# Recognizing a phage gp6-like head-tail connector protein

An extended stretch of peptide poses a mixed chemical problem: greasy side chains, charged groups and bare backbone lie side by side, and each asks something different of a partner. The site on this phage gp6-like head-tail connector protein, from Oscillospiraceae, includes such a stretch at the end of the chain shown, along with neighboring helices and loops.

Target: MDRTSELEKVYRQLPDITDDDKLIVNDLYDDCYNIALEKSNRKTGQETSALLAIIRGTTIAAYNKRGDEGMTGSTTGGQSFSYQDLEDQLTKRILGANLRVYRL

Starting minibinder, 83 residues: SSLTPEERAELQRFMNKMSEVYDGKNYSSEPQDELQRELKGLSSGVKRRLREALREGSQSDDYEETVNINPSAFIAVMRRLLQ

A model of the two together, with the target as the first chain:
Amino acid sequence: MDRTSELEKVYRQLPDITDDDKLIVNDLYDDCYNIALEKSNRKTGQETSALLAIIRGTTIAAYNKRGDEGMTGSTTGGQSFSYQDLEDQLTKRILGANLRVYRL
Amino acid sequence: SSLTPEERAELQRFMNKMSEVYDGKNYSSEPQDELQRELKGLSSGVKRRLREALREGSQSDDYEETVNINPSAFIAVMRRLLQ
């Protein structure tokens, strides 16, 4: 899938995002994308729409958690996503959606 | 089914392991990597029957001899072969 097209889908779900914050989203997306390929045992070009949706959703969740502490309200949990948190979240979502491929 | 008794036992053990991984709360990669190694290690007779039942051709992803297998569908196929 086209990376630019996927990022535009992410930006549309982040109303108020600034150009500077888009750079943060881009980095989160690239991390999520690479982790998702690894955890689903896939290569570039083997993405499915379901896998891409998980990548976008995890990117949005990580971005939103990053911002909560700097603004006003507390959130349940109040955690920022580390790289390990991205791996854990993506692993759970990918395995829960049965998106890991197996090879005979 | 034309699986031999040994092939049936082999497939049953693999299906049980895969079912445990996907029914459990363990979302780590290591059990999944082990399943992949065990799948590759199944006898050629078992793999032939699995390939036939799964309708060869991950045609959308056919860059190698990969069968693109949804785990739930895979478990259902194995269960049917073992009936």
């Amino acid at each position: 899938m086209d990376r630019t097209s996927e990022l535009e889908k992410v930006y549309r779900q982040l109303p108020d995002i600034t150009d500077d914050d888009k750079l943060i989203v881009n980095d989160l997306y690239d991390d999520c994308y690479n982790i998702a390929l690894e955890k689903s045992n896939r290569k570039t070009g083997q993405e499915t729409s379901a896998l891409l949706a998980i990548i976008r959703g995890t990117t949005i969740a990580a971005y939103n958690k990053r911002g909560d502490e700097g603004m006003t309200g507390s959130t349940t949990g109040g955690q920022s996503f580390s790289y390990q948190d991205l791996e854990d979240q993506l692993t759970k979502r990918i395995l829960g959606a049965n998106l890991r491929v197996y090879r005979l | 089914s034309s699986l031999t008794p040994e092939e049936r036992a082999e497939l049953q053990r693999f299906m049980n392991k895969m079912s445990e991984v996907y029914d459990g709360k363990n979302y780590s990669s290591e059990p999944q990597d082990e399943l992949q190694r065990e799948l590759k290690g199944l006898s050629s007779g078992v793999k032939r029957r699995l390939r036939e039942a799964l309708r060869e051709g991950s045609q959308s992803d056919d860059y190698e001899e990969t069968v693109n297998i949804n785990p739930s569908a895979f478990i259902a196929v194995m269960r049917r072969l073992l009936q």

The target's tail runs from N98 to L104. At the start, binder residues M18, Y22, L35 and L39 gather around the target's Y102, while L39, K47, L50 and R51 of the binder meet the target's L104.

All structures and changes in binding here are computed, not measured. Each trial makes one or more swaps in the parent, the best binder so far.

## Trial 1: Q36W, L39Q, Y63V, I69L

With Q36W, L39Q, Y63V and I69L, the complex is predicted to form less readily. In the parent, Q36 hydrogen-bonds to the backbone of target R103, and L39 lies against target Y102 and L104. Losing that amide and making a greasy contact polar could both hurt, but the variant has no reliable modelled structure to check.

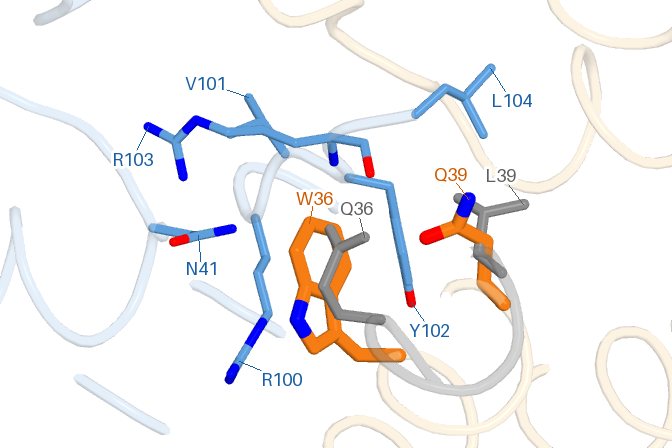
Q36W and L39Q near target Y102, R103 and L104, with old side chains gray, new ones orange and target residues blue. Here and below, any dashes link polar atoms that lie close in one sampled model; the text follows the consensus of the predictions, so the two can differ.

## Trial 2: S29W

After S29W, the binder is expected to hold on about as tightly as the parent. A hydrogen bond to target K39 gives way to packing against the same lysine, and contacts appear elsewhere with target Y102 and R103. The exchange seems even, and serine stays.

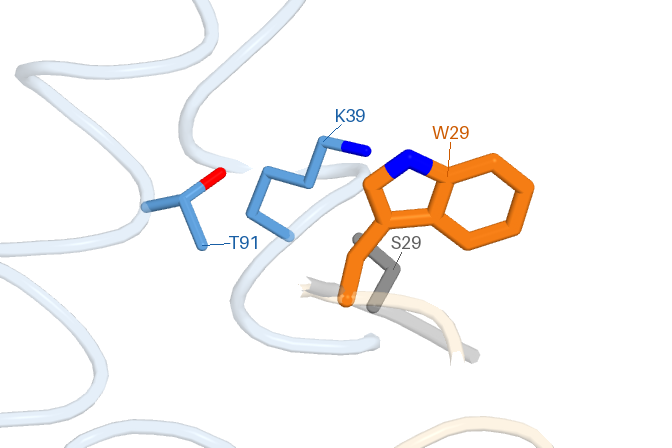
S29W beside target K39 and T91.

## Trial 3: Q32R, L39A, K47Q, Y63L

The Q32R, L39A, K47Q and Y63L variant has a far looser predicted hold than the parent. Binder Q32 had rested on target L95 and R100 and hydrogen-bonded to target Y102. Arginine there may repel the target's arginine, while alanine at 39 would leave less nonpolar surface for the tail. No dependable bound arrangement emerges, and the swaps cannot be judged separately.

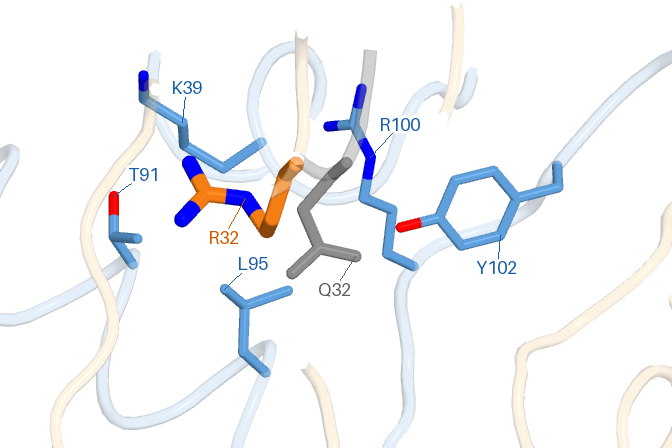
Q32R near target L95, R100 and Y102.

## Trial 4: Y22F, Q32M, D33S, K40R

Carrying Y22F, Q32M, D33S and K40R, the binder is computed to associate less readily. These swaps remove the groups through which binder Y22 and Q32 hydrogen-bond to target Y102, and the charge that pairs D33 with target R100. The combined polar loss is a plausible cause, though the variant's placement is uncertain.

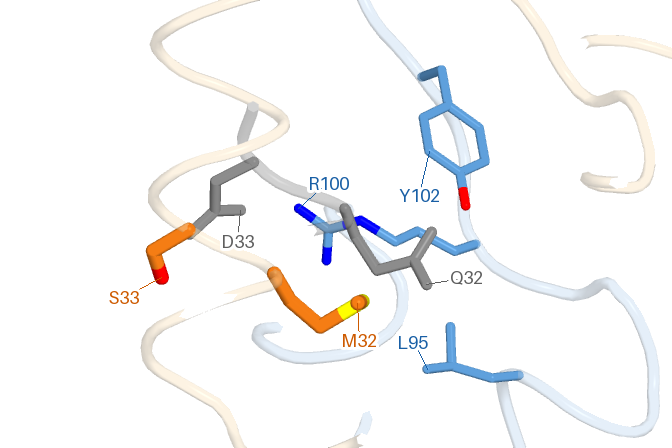
Q32M and D33S with target L95, R100 and Y102.

## Trial 5: L35W, Y63F

L35W with Y63F compromises predicted affinity. The parent's L35 touches target Y102, and its Y63 touches target Q46. Tryptophan may crowd the target's tyrosine, but without a trustworthy structure or a single swap, the lost hydroxyl at 63 cannot be excluded.

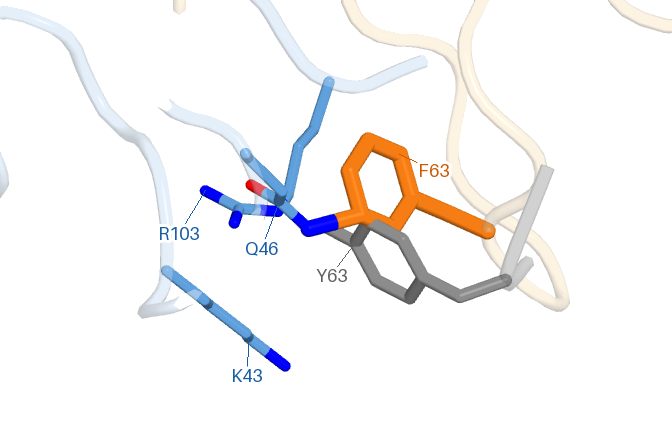
Y63F near target K43, Q46 and R103.

## Trial 6: Y27L, K47A

If the binder takes Y27L and K47A, the complex is predicted to form about as readily as before. Leucine keeps tyrosine's contacts with target K92 and L95, while alanine only grazes target L104. Neither the ring at 27 nor the long chain at 47 appears essential. The parent is retained.

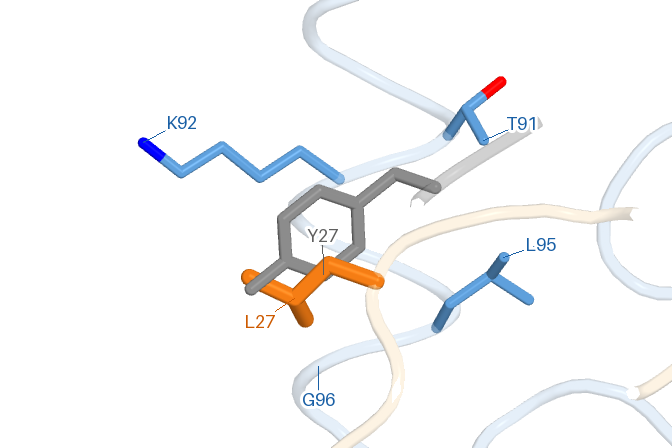
Y27L beside target K92 and L95.

## Trial 7: L39F, N70Q

After L39F and N70Q, the modelled binder holds on far more loosely. The parent's N70 makes scant contact with target N98, whereas its L39 fits against both Y102 and L104 of the target. Suspicion therefore falls on the larger, rigid ring at 39, although no credible complex is available to show a clash.

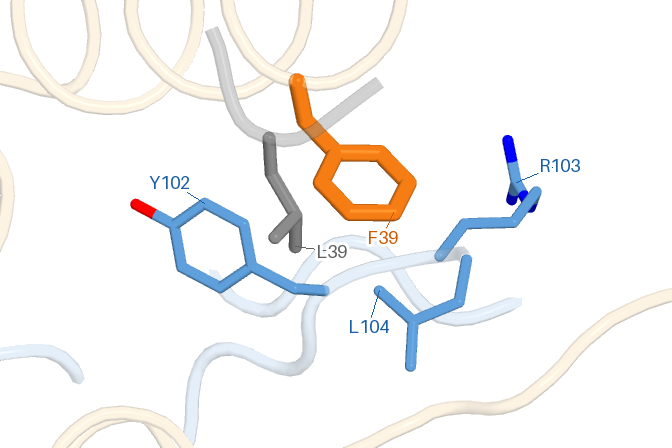
L39F with target Y102, R103 and L104.

## Trial 8: L50F, I69M

Judged against the parent, the L50F and I69M variant's predicted hold is looser. Binder F50 still meets target L104, M69 settles against target Y102, and binder K40 gains contact with target L104. These added contacts do not explain the decline.

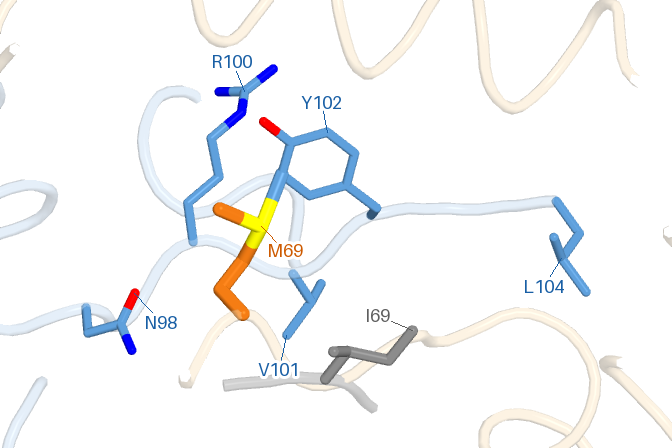
I69M near target R100, V101 and Y102.

## Trial 9: K47M, R51I

The K47M and R51I variant is expected to associate less readily. Both original side chains lean on target L104, so nonpolar replacements might seem suitable, yet the variant cannot be placed with confidence. Since a variant with alanine at 47 is tolerated, the loss of arginine's reach or charge at 51 is the likelier cause.

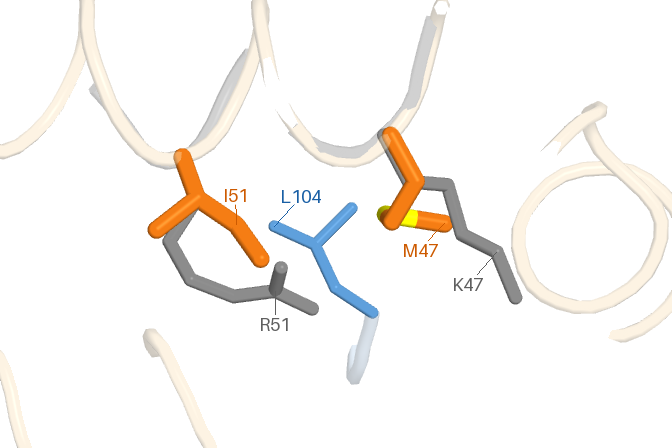
R51I and K47M around target L104, with the variant laid onto the parent's pose.

## Trial 10: Q36Y

Q36Y alone lowers predicted affinity. Glutamine lies along target Y102 and R103 and bonds to the latter's backbone. The new geometry is unresolved, but a bulky ring probably cannot reproduce that bond, which also fits the tryptophan variant of trial 1.

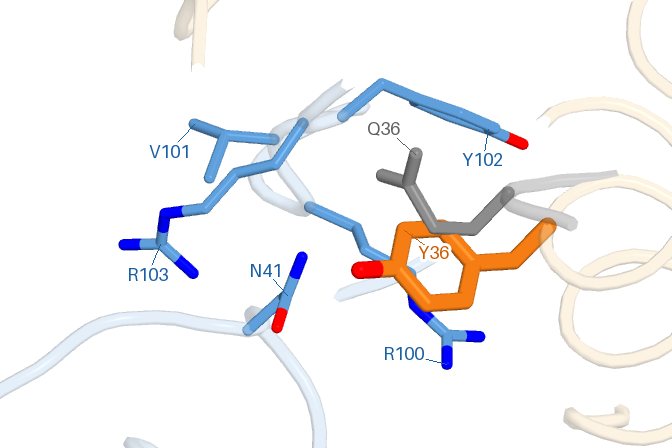
Q36Y beside target Y102 and R103.

## Trial 11: L39F, E64Y

With L39F and E64Y, the complex is computed to form far less readily. Binder E64 has no lasting contact with the target, and again no reliable structure results. Two large setbacks now share L39F, strengthening the inference that the space beside target Y102 and L104 suits leucine's size and shape.

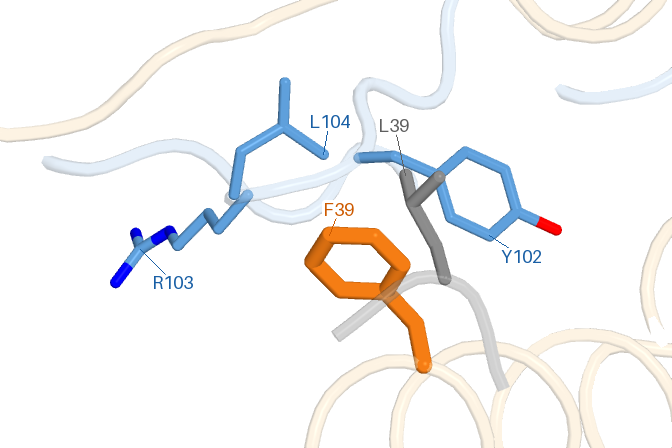
L39F near target Y102, R103 and L104.

## Trial 12: K40R

After K40R, the predicted grip is about as tight as the parent's. Arginine hydrogen-bonds to the backbone of target L104, a residue that lysine hardly reaches. The bond may merely repay the cost of ordering a flexible side chain, and the swap is not kept.

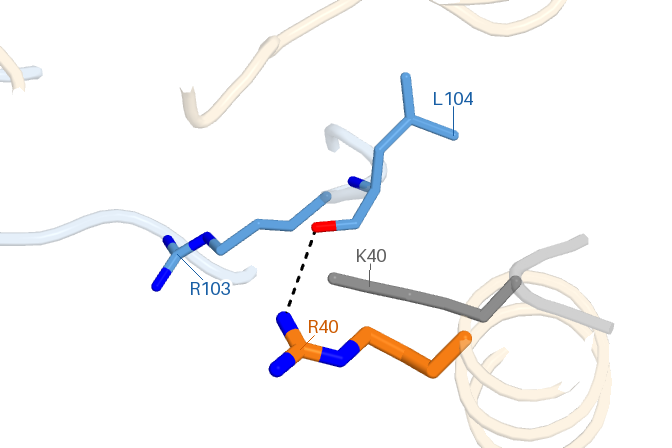
K40R beside target R103 and L104.

## Trial 13: Y22Q, Y27F, S29E, N68A

With Y22Q, Y27F, S29E and N68A, the predicted hold is firmer, and this variant becomes the parent. Binder E29 forms a salt bridge with target K39, adding an attraction that neither serine nor tryptophan offers. Q22 hydrogen-bonds to target N98 in place of Y102, F27 stays on target L95, and A68 touches target R103 where asparagine touched target V101.

Binder V67 and I69 also gain backbone-to-backbone hydrogen bonds with target L104 and Y102, so the loop pairs with the tail much as one strand pairs with another. No single swap can claim the gain.

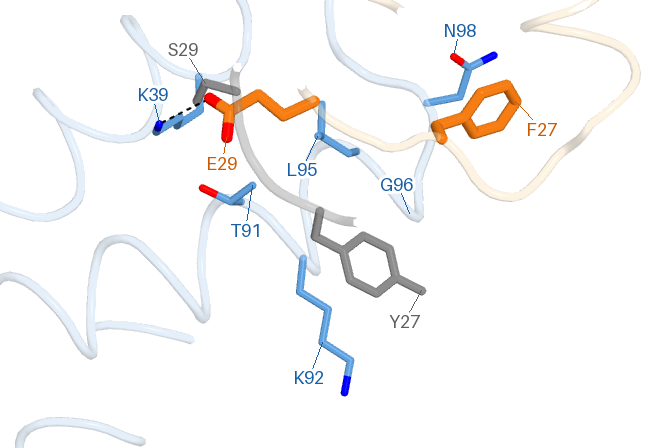
S29E and Y27F near target K39, K92 and L95.

## Trial 14: Q32E, L35V

Bearing Q32E and L35V, the binder is predicted to associate less readily. E32 touches target L95 and R100, with a backbone hydrogen bond to the latter, and V35 still meets target Y102. However, binder E29 loses its salt bridge to target K39, and F74 leaves target Y102. A second acid near E29, or the shorter side chain at 35, may unsettle these neighbors.

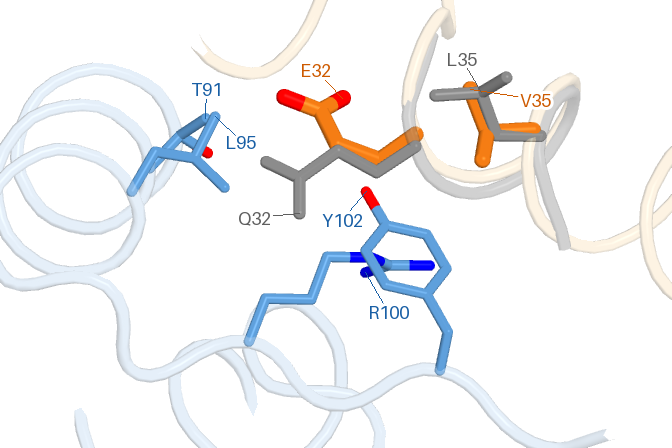
Q32E and L35V near target L95, R100 and Y102, with the parent laid onto the new pose.

## Trial 15: N70E

N70E improves predicted affinity and is carried forward. Asparagine only brushes target V101, whereas glutamate forms a salt bridge with target R42. Its extra length and negative charge apparently provide an anchor outside the tail. Other contacts shift too, with binder L39 regaining target Y102 and Q22 trading its hydrogen bond to target N98 for packing.

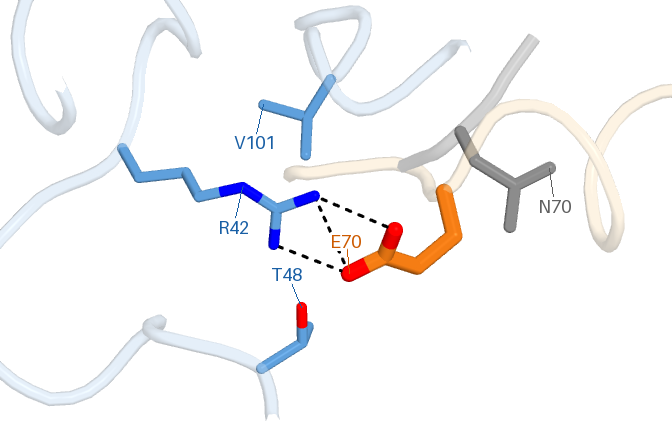
N70E with target R42, T48 and V101.

## Trial 16: E70L

If the binder undergoes E70L, the complex is expected to form far less readily. The bridge to target R42 disappears, and leucine merely skims target N98 and L99. Asparagine also lacks that bridge, so the size of the drop hints at a further cost for a greasy group with little to bury against.

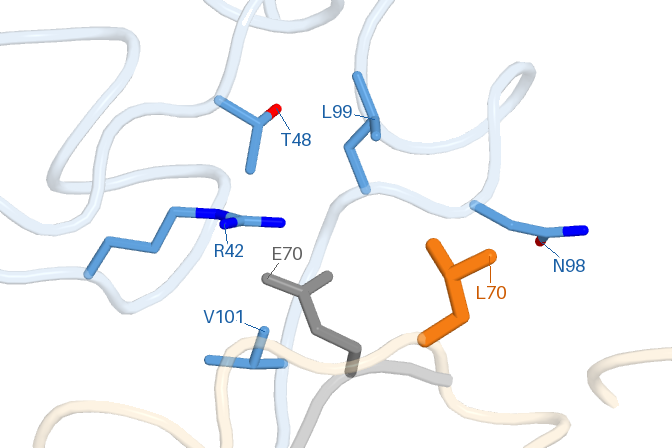
E70L near target R42, N98 and L99.

## Trial 17: G41A, T66G

After G41A and T66G, the binder is predicted to hold on more tightly, and both swaps pass into the parent. Threonine had rested against target R103. Glycine instead uses its backbone to hydrogen-bond to that residue and to the backbone of target L104, perhaps because its flexibility lets the loop approach more closely. Position 41 makes no consistent contact either way, but alanine may contribute by steadying the binder's second helix.

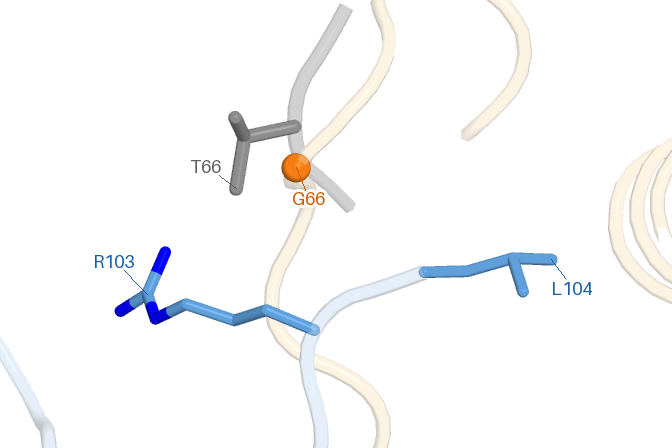
T66G beside target R103 and L104.

## Trial 18: M18F, Q32L

Against the parent, the M18F and Q32L variant's computed hold is looser. Both positions keep their partners, target Y102 for F18 and target L95 and R100 for L32. Elsewhere, binder E65 gains a salt bridge to target K43, but G66 loses its backbone bond to target L104 and Q22 its packing on target N98. The new shapes may nudge the tail out of alignment.

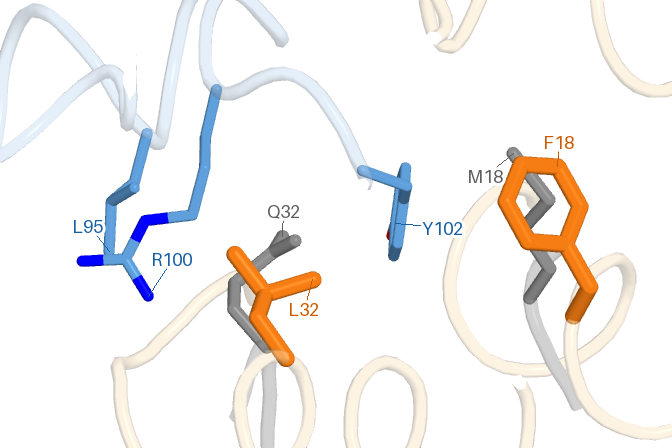
Q32L and M18F with target L95, R100 and Y102.

## Trial 19: E29S, E65V, G66Q, P71L

The E29S, E65V, G66Q and P71L variant is predicted to associate less readily. Serine gives up the salt bridges that E29 makes in this parent with target K39 and R100, and Q66 loses glycine's bonds to the tail. L71 keeps target Y102 but not N98, while position 65 has little contact before or after. Any of these losses could contribute.

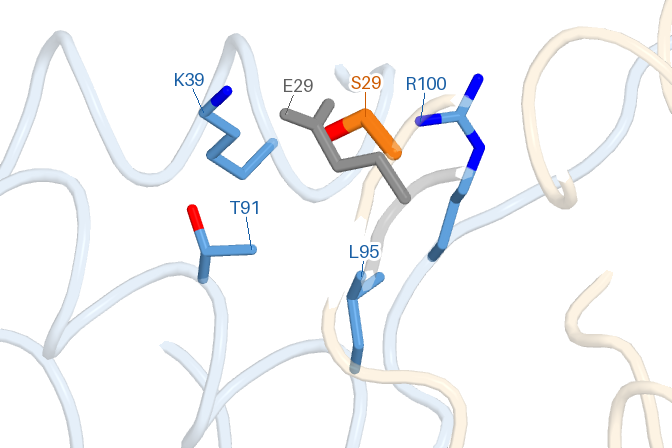
E29S near target K39, T91, L95 and R100.

## What the target asks of a binder

The best design is that of trial 17, which carries Y22Q, Y27F, S29E, G41A, T66G, N68A and N70E. It is predicted to bind far better than the start, and its interface is modelled with confidence.

Final design: SSLTPEERAELQRFMNKMSEVQDGKNFSEEPQDELQRELKALSSGVKRRLREALREGSQSDDYEEGVAIEPSAFIAVMRRLLQ

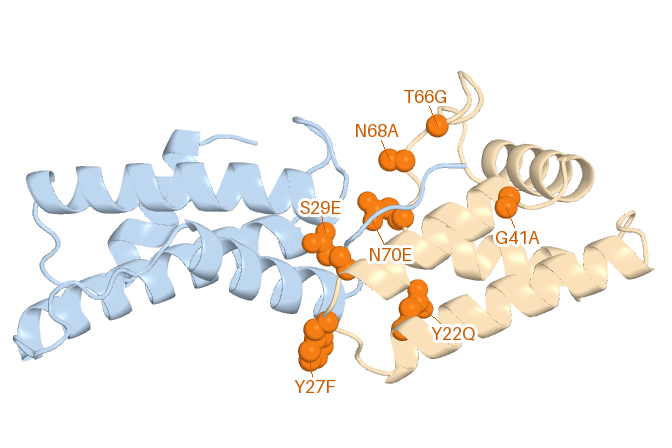
The final complex, with the target pale blue, the binder pale orange and side chains that differ from the start as orange spheres.

The predictions favor a closely fitted nonpolar cradle for the tail. Binder M18, L35, L39, I69, P71 and F74 surround target Y102, while L39, K47, L50 and R51 enclose target L104. Leucine at 39 and glutamine at 36 look especially worth preserving, whereas 27 and 47 appear more forgiving.

Around this core, they favor acids facing the target's basic residues: E29 toward target K39 and R100, D33 toward target R100 and, most clearly, E70 toward target R42. They also favor a loop that pairs with the tail's backbone, here through G66 and I69.

The changes to avoid are aromatic rings at 36 or 39 and leucine in place of the acid at 70. Larger rings at 18, 35 and 50, and replacements for Q32 or R51, also accompany weaker predicted binding, though only in combination with other swaps. At this site, matched charge and backbone pairing are expected to serve better than added bulk.